A surface made mostly of β-strands poses an awkward chemical problem: a binder must cover patches of nonpolar side chains while replacing the hydrogen bonds that nearby polar groups make with water. The target here, a bacterial DUF2147 domain-containing protein, presents such a surface, and the binder is a nanobody (VHH). All structures and binding outcomes are computed predictions rather than measurements.

Target sequence: MRYLLTAFLVAASVVTSAQSSLDGKWAFEMSSPMGSVTAQVELKAEGTKLTGQFDMGGGRTWPIQNGTIEGDSISFTIDRDGKMTYEMKGKLAGDKIAGVAGAMGTTVEWGMARAK

Starting nanobody: EVQLVESGGGLVQPGGSLRLSCAASGFDIIFHFMSWVRQAPGKGLEWIGRIGVTDSTNYNPSLKSLVTISRDNSKNTLYLQMNSLRAEDTATYYCAKHRSNFGFGPSDIGGLAYWGQGTTVTVSS

Backbone model:
């Protein structure tokens, strides 16, 4: 009981370390046969929860939904104006995140680089 | 408010190398696709290549062996390294910013929103 509570607190500090690796501003890019897009992305890690938003420019922002963190891996969804949901999965490696976006049975690779 | 200023052009001998710079202001280049384009005297525009936000590069296949695009985000500056230059590489060289929300045609010049005034490279003996 007492030792398990101590171990649980140590696990919380590991989540804090992941927070320092994900937090902040990222530059996002995704290229597909339909074209290329970029965005500014703000990420915030709180425990195993990932929040943030995509800023697509021109006053268009999309909040990150259902965001989760497991080790270096992240998973979340983007709901574009209630018309399309994108399933996003990524893996942190240094100052980069490499990921895939899924929608309508298609997958597309994306990337993020830490801004500044 | 968006400005792109190219520099580093000049006279170079055949077989020589040259590095062009493009200083950007009014936006942060780290968040955008950026391209180099050239126009030889009496010719149309020719897309050279682009660099993305993860430093991914894509080049015109006819120029791929001659050019390298890079950037320094801390200086907000885009670079074009050119090697083994030939007389046919004589042109005005432009840097350009892609539209942030451009959805189609990422490798052509139709998606380029803002251009610099250019820097002239002359390859001659």
């Amino acid at each position: 009981m007492r030792y398990l509570l101590t171990a649980f607190l140590v696990a919380a500090s590991v989540v804090t370390s992941a927070q320092s690796s994900l937090d902040g501003k990222w530059a996002f890019e995704m290229s597909s046969p339909m074209g290329s897009v970029t965005a500014q992305v703000e990420l915030k890690a709180e425990g195993t929860k990932l929040t943030g938003q995509f800023d697509m420019g021109g006053g268009r922002t999309w909040p990150i939904q259902n965001g989760t963190i497991e080790g270096d891996s992240i998973s979340f969804t983007i709901d574009r104006d209630g018309k399309m949901t994108y399933e996003m999965k990524g893996k942190l490696a240094g100052d980069k995140i490499a990921g895939v976006a899924g929608a309508m049975g298609t997958t597309v690779e994306w990337g993020m680089a830490r801004a500044k | 408010e968006v400005q792109l200023v190219e520099s580093g052009g000049g006279l170079v001998q055949p077989g020589g190398s040259l590095r062009l710079s493009c200083a950007a202001s009014g936006f942060d280049i780290i968040f955008h696709f950026m391209s180099w384009v050239r126009q030889a005297p009496g010719k149309g525009l020719e897309w050279i290549g682009r660099i993305g936000v993860t430093d991914s590069t894509n080049y015109n296949p006819s120029l791929k062996s001659l050019v390298t695009i890079s950037r320094d985000n801390s200086k907000n500056t885009l670079y074009l390294q050119m090697n083994s230059l030939r007389a046919e590489d004589t042109a005005t060289y432009y840097c350009a910013k892609h539209r942030s929300n451009f959805g189609f045609g990422p490798s052509d010049i139709g998606g380029l929103a803002y251009w610099g005034q250019g820097t002239t490279v002359t390859v001659s003996s």

Numbering runs sequentially along each chain and follows no antibody scheme. In the starting model, Ile30, Phe31 and Phe33 of the binder's first loop, CDR1, rest against the target. Val53, Thr54 and Ser56 of CDR2 gather around target Glu29, and Phe104 of CDR3 meets target Met34. Each variant is made from, and compared with, the best design so far, called the parent sequence.

## Variant 1: His98

With histidine 98 changed to asparagine, is binding tightened or loosened?

Prediction: Greatly tightened, by the look of it. Neither side chain makes a lasting target contact from this CDR3 position, but hydrogen bonds appear elsewhere. Binder Arg50 reaches target Ser36, while binder Asn101 pairs backbones with target Thr38 and bonds to the backbone of target Met56. The smaller residue may work indirectly, letting CDR3 settle against the strands. Asn98 is carried forward.

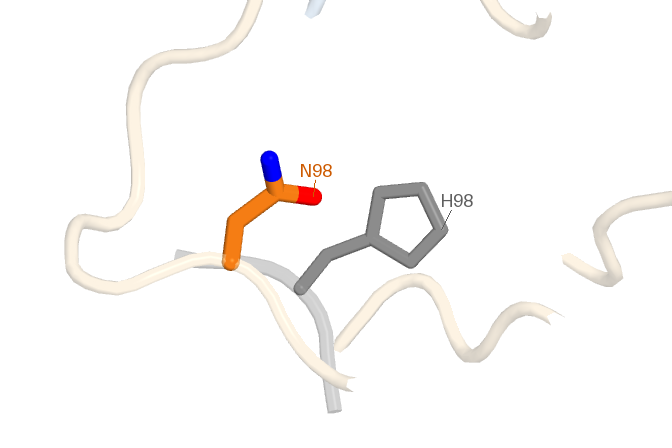
Histidine 98 to asparagine, with the old side chain gray and the new one orange; target residues, blue in close-ups, are too distant to appear here. The close-ups each come from a single predicted structure, whose polar contacts are dashed; only those that persist from model to model count as bonds in the text.

## Variant 2: Gly52

Is binding better after changing glycine 52 to histidine, or not?

Prediction: No, it is far worse. Gly52 in CDR2 only grazes target Glu29, and the variant cannot be placed reliably on the target. There is probably too little room for a ring where this loop approaches the strand.

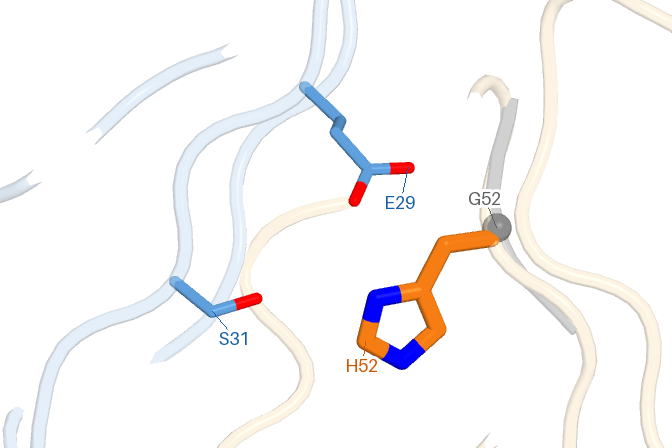
Glycine 52 to histidine, overlaid on the parent pose near target Glu29 and Ser31.

## Variant 3: Thr54

Does the threonine 54 to alanine variant retain, exceed or fall short of the parent sequence's binding?

Prediction: It falls far short. Thr54 hydrogen-bonds to target Glu29 through both backbone and side chain, and lies against target Gly111 and Met112. With alanine, no dependable binding arrangement emerges. Losing the hydroxyl plausibly deprives the glutamate of an important partner.

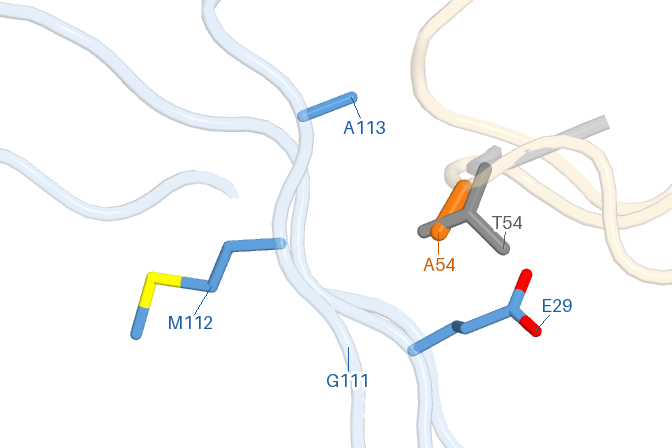
Threonine 54 to alanine, with target Glu29, Gly111, Met112 and Ala113.

## Variant 4: Asn101

Does changing asparagine 101 to isoleucine tighten or loosen binding?

Prediction: It appears to loosen it sharply. Asn101 ties CDR3 to target Thr38 and the backbone of target Met56 through hydrogen bonds, whereas the variant's placement is uncertain. Isoleucine has no polar side-chain group, and its branching near the backbone may also disturb the loop.

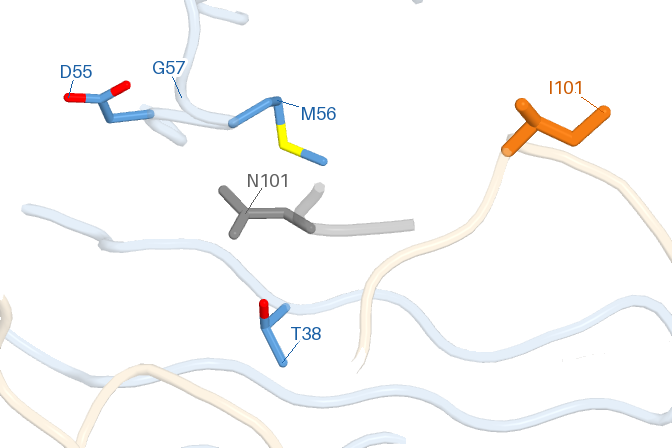
Asparagine 101 to isoleucine, overlaid on the parent pose beside target Thr38, Asp55, Met56 and Gly57.

## Variant 5: Phe33

Is binding better once phenylalanine 33 becomes serine?

Prediction: No, much worse. This CDR1 ring spans target Glu29, Ser36 and Thr38, and without it the model finds no convincing complex. Even polar residues offer carbon surfaces for packing, and serine is probably too small to cover them.

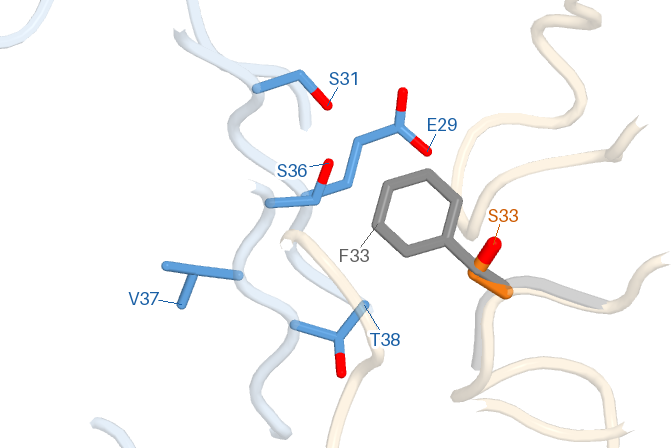
Phenylalanine 33 to serine, overlaid on the parent pose near target Glu29, Ser36 and Thr38.

## Variant 6: Asn101

Does the asparagine 101 to leucine variant match, exceed or fall short of the parent sequence?

Prediction: It falls well short. The parent's hydrogen bonds to target Thr38 and Met56 give way to a complex too uncertain to interpret. Leucine roughly mimics asparagine's shape, so the missing amide is a likelier explanation than branching for both hydrophobic substitutions.

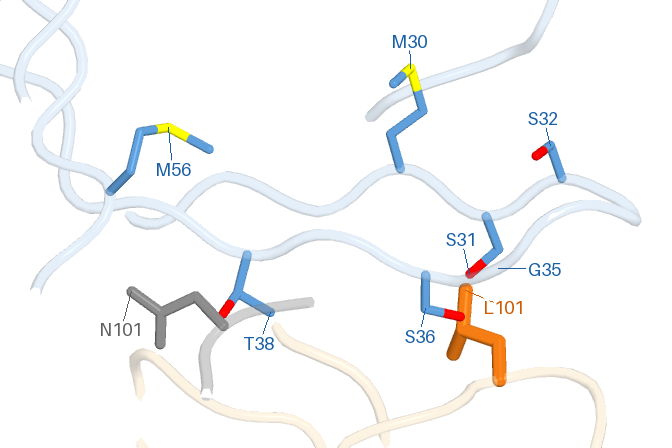
Asparagine 101 to leucine, overlaid on the parent pose among target residues including Ser36, Thr38 and Met56.

## Variant 7: Phe104

With phenylalanine 104 changed to histidine, is binding tightened or loosened?

Prediction: Tightened, it seems. Phenylalanine brushes target Gly35 and Ser36, and histidine just as lightly touches these and Met34. The larger change is in neighbouring CDR3 residues. Binder Ser100 gains hydrogen bonds to target Thr38, and binder Asn101 shifts its backbone pairing from target Thr38 to Ser36. The bonds from binder Asn101 to target Met56 and from binder Gly103 to target Ser36 disappear.

A more polar ring may suit this lightly covered position, though the contacts do not show why the exchange is favorable. His104 joins Asn98 in the parent sequence.

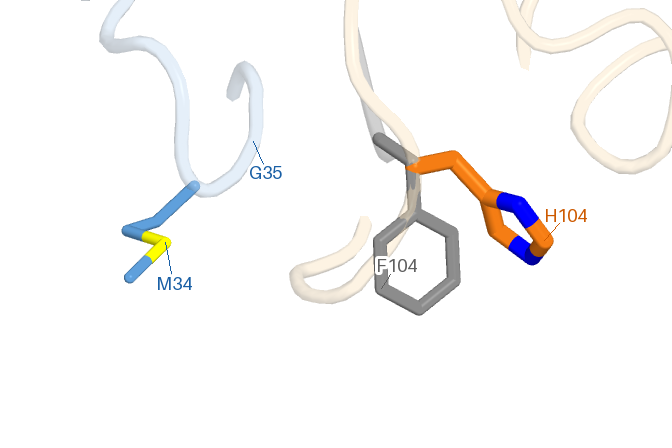
Phenylalanine 104 to histidine, with target Met34 and Gly35.

## Variant 8: Thr54

Is binding better after changing threonine 54 to tryptophan, or not?

Prediction: No, it is far worse. In the parent, Thr54 keeps its hold on target Glu29 and also bonds through its backbone to target Lys96. The variant has no trustworthy fit. Since alanine also fares badly, this position seems to need a compact side chain bearing a hydroxyl.

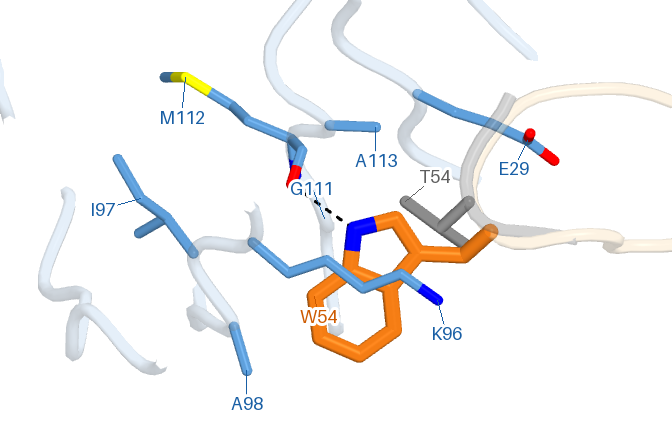
Threonine 54 to tryptophan, among target residues including Glu29, Lys96, Gly111 and Met112.

## Variant 9: Ser56

Does the serine 56 to lysine variant retain, exceed or fall short of the parent sequence's binding?

Prediction: It exceeds it by a wide margin. Serine hydrogen-bonds to target Glu29, while lysine only skims that residue. Binder Thr54 now packs against target Lys96 instead of bonding to it, and binder Asn101 takes over from Ser100 in bonding to target Thr38.

A positive charge may complement the nearby glutamate, but no salt bridge is seen, and the contacts do not fully explain so large a gain. Lys56 is carried forward with Asn98 and His104.

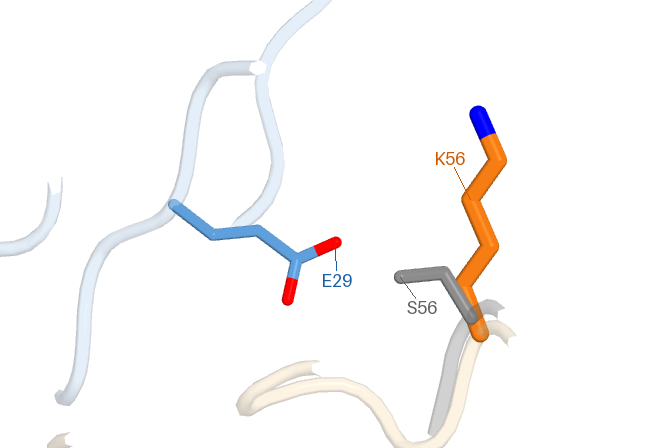
Serine 56 to lysine, with target Glu29.

## Variant 10: Pro106

Does changing proline 106 to valine tighten or loosen binding?

Prediction: It appears to loosen it. Proline lightly touches target Ser31 and Ser32, whereas valine grazes target Ser36. Binder Asn101 trades a hydrogen bond to the target backbone at Thr38 for one at Met56. With so little direct contact, proline's value may lie in restraining the shape of CDR3.

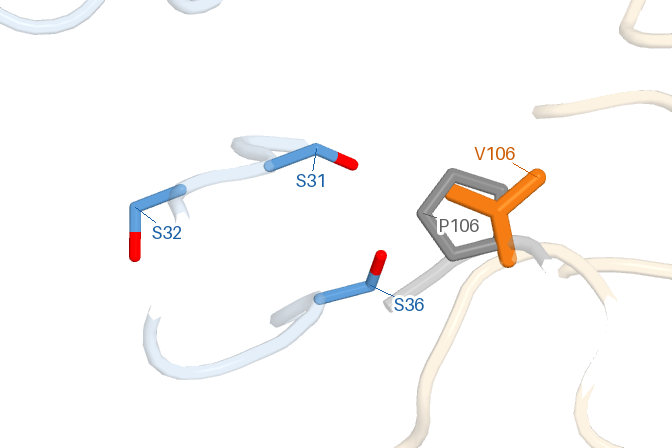
Proline 106 to valine, with target Ser31, Ser32 and Ser36.

## Variant 11: Gly105

Is binding better once glycine 105 becomes tyrosine?

Prediction: No, it is worse. Glycine merely skirts the target's turn around Pro33. Tyrosine bonds to that proline's backbone and rests on target Met34 and Gly35. However, binder Arg50 loses its bond to target Ser31, and binder Asn101 gives up packing and a hydrogen bond at target Thr38 while gaining a bond to Met56. The added contacts seem not to repay the disturbance.

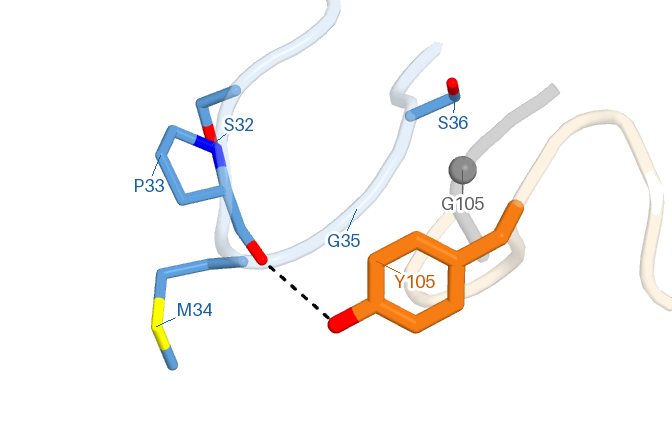
Glycine 105 to tyrosine, with target residues Ser32 through Ser36.

## Variant 12: Arg50

Does the arginine 50 to glutamine variant match, exceed or fall short of the parent sequence?

Prediction: It falls far short. Arg50 in CDR2 hydrogen-bonds to target Ser31 and Ser36, while glutamine scarcely reaches Ser31. Bridging the serines probably takes arginine's length and its broad, donor-rich guanidinium group.

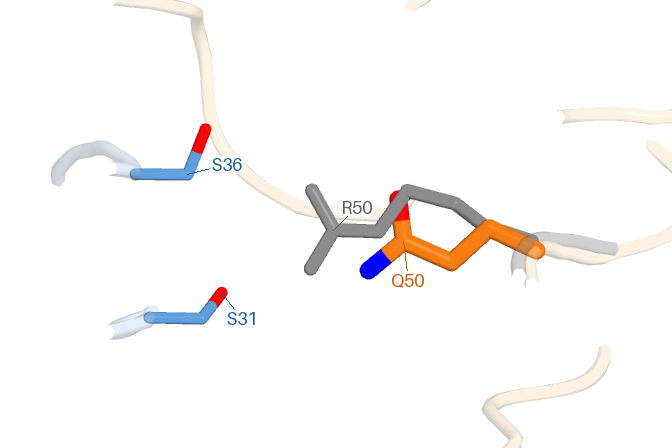
Arginine 50 to glutamine, with target Ser31 and Ser36.

## Variant 13: His32

With histidine 32 changed to aspartate, is binding tightened or loosened?

Prediction: Seemingly neither. Both residues make only glancing contact with target Thr38, and binder Thr54 swaps packing on target Lys96 for a backbone hydrogen bond. This CDR1 side chain appears to contribute little to the interface. The parent sequence keeps His32.

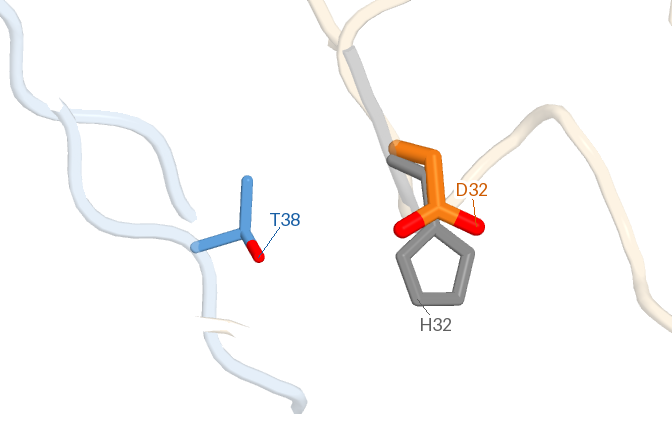
Histidine 32 to aspartate, with target Thr38.

## Variant 14: Arg50

Is binding better after changing arginine 50 to tyrosine, or not?

Prediction: No, much worse. The hydrogen bonds to target Ser31 and Ser36 vanish, leaving a faint touch on Ser31, and binder Asn101 loses its hold on target Thr38. New contacts from binder Phe33, Arg99 and Ser100 do not compensate. Like glutamine, tyrosine can form hydrogen bonds but apparently lacks the geometry to span both serines.

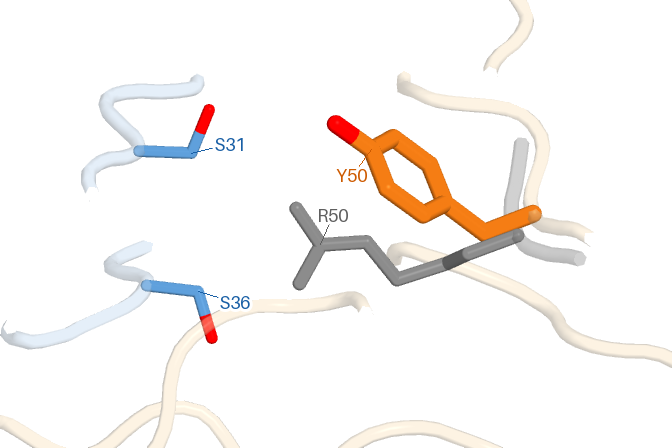
Arginine 50 to tyrosine, with target Ser31 and Ser36.

## Variant 15: Asn101

Does the asparagine 101 to serine variant retain, exceed or fall short of the parent sequence's binding?

Prediction: It falls short. Asparagine bonds to target Thr38 and packs against it and Met56, while serine pairs backbones with target Ser36 instead. Binder Gly103 loses its own pairing with that residue, and binder Phe102 leaves target Met56 and Trp62, although binder Thr54 and Ser100 gain hydrogen bonds. Polarity alone seems insufficient: the longer amide side chain may keep the loop aligned for Phe102 to pack.

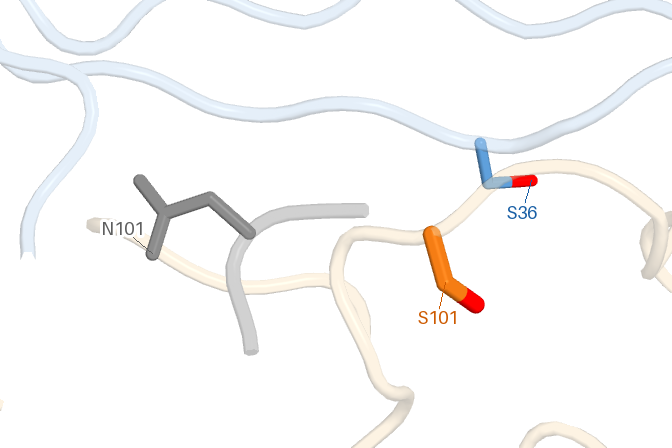
Asparagine 101 to serine near target Ser36, with the parent binder overlaid on the variant's pose.

## Variant 16: Lys56

Does changing lysine 56 to arginine tighten or loosen binding?

Prediction: Neither, apparently. Lysine's light touch on target Glu29 gives way to a salt bridge with target Glu109, and binder Phe102 gains packing against target Arg60. An exposed salt bridge often adds little, because both charges must shed water. Positive charge may matter more here than a particular pairing. Lys56 stays.

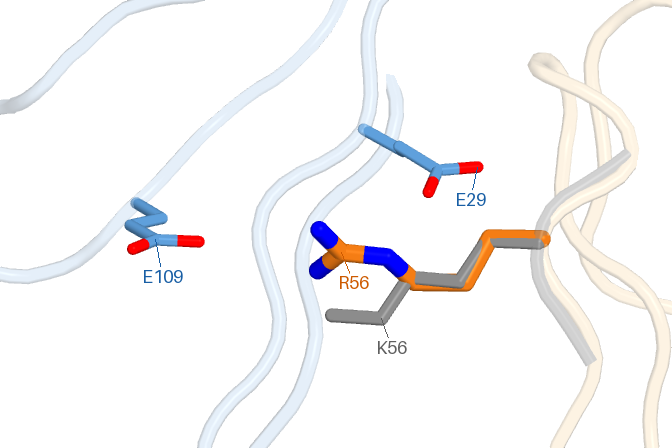
Lysine 56 to arginine, with target Glu29 and Glu109.

## Variant 17: Phe31

Is binding better once phenylalanine 31 becomes tyrosine?

Prediction: No, it is worse. Both rings lie against target Ala27, Gln40 and Ala115. Tyrosine adds a backbone hydrogen bond to target Thr38 but loses packing with target Lys25, and binder Phe102 comes away from target Trp62. Accommodating the extra hydroxyl may shift the binder enough to spoil these contacts.

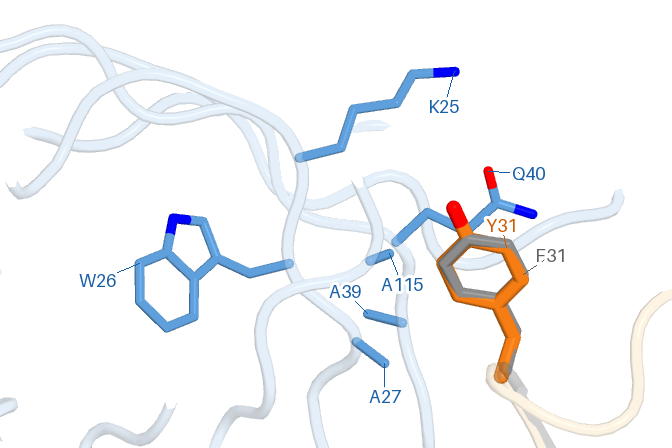
Phenylalanine 31 to tyrosine, among target residues including Lys25, Ala27, Gln40 and Ala115.

## Variant 18: Ile30

Does the isoleucine 30 to arginine variant match, exceed or fall short of the parent sequence?

Prediction: It falls short. Both side chains rest on target Ala115, so the contacts do not explain the decline. One possibility is that a positive charge is unwelcome near the flanking target residues Arg114 and Lys116.

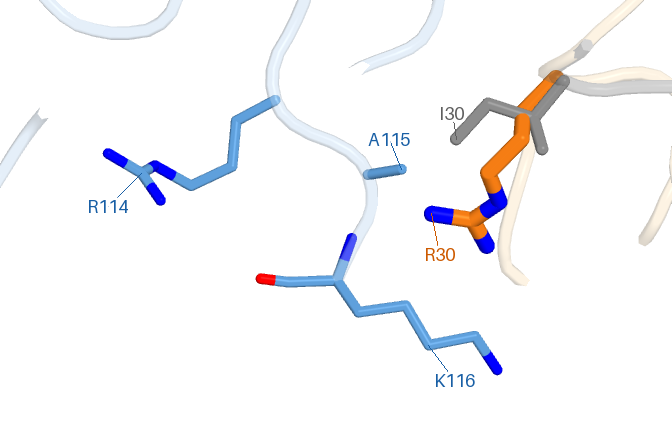
Isoleucine 30 to arginine, with target Arg114, Ala115 and Lys116.

## The resulting design

The best design combines histidine 98 to asparagine, phenylalanine 104 to histidine and serine 56 to lysine. It is predicted to bind far better than the starting nanobody, and its interface is modelled with confidence.

Final sequence: EVQLVESGGGLVQPGGSLRLSCAASGFDIIFHFMSWVRQAPGKGLEWIGRIGVTDKTNYNPSLKSLVTISRDNSKNTLYLQMNSLRAEDTATYYCAKNRSNFGHGPSDIGGLAYWGQGTTVTVSS

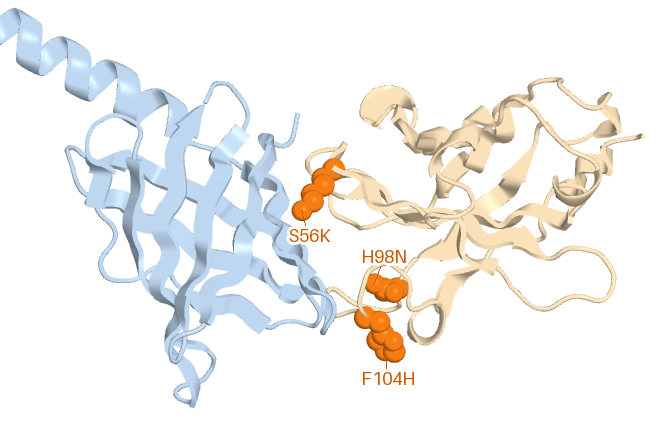
The whole final complex, with the target pale blue, the binder pale orange, and the side chains of binder Lys56, Asn98 and His104 as orange spheres.

## What this target wants

In CDR1, the predictions favor nonpolar side chains: Ile30 against target Ala115, Phe31 over target Lys25, Ala27 and Gln40, and Phe33 across target Glu29, Ser36 and Thr38. In CDR2, they favor Arg50 bridging target Ser31 and Ser36, a tiny Gly52, the hydroxyl of Thr54 beside target Glu29, and lysine or arginine at position 56.

The modelled CDR3 hydrogen-bonds along the target strand from Ser36 to Thr38, with the amide-bearing Asn101 preferred to every replacement tried and Phe102 covering target Val37, Met56 and Trp62. Binder Asn98, His104, Gly105 and Pro106 are also favored, probably because they support this loop's shape.

The predictions argue against bulk at binder positions 52, 54 and 105, smaller side chains at 33 and 54, a hydrophobic or shortened residue at 101, and replacing Arg50. Tyrosine at 31 and arginine at 30 are also disfavored. Across the site, they favor a well-seated set of loops over the mere addition of contacts.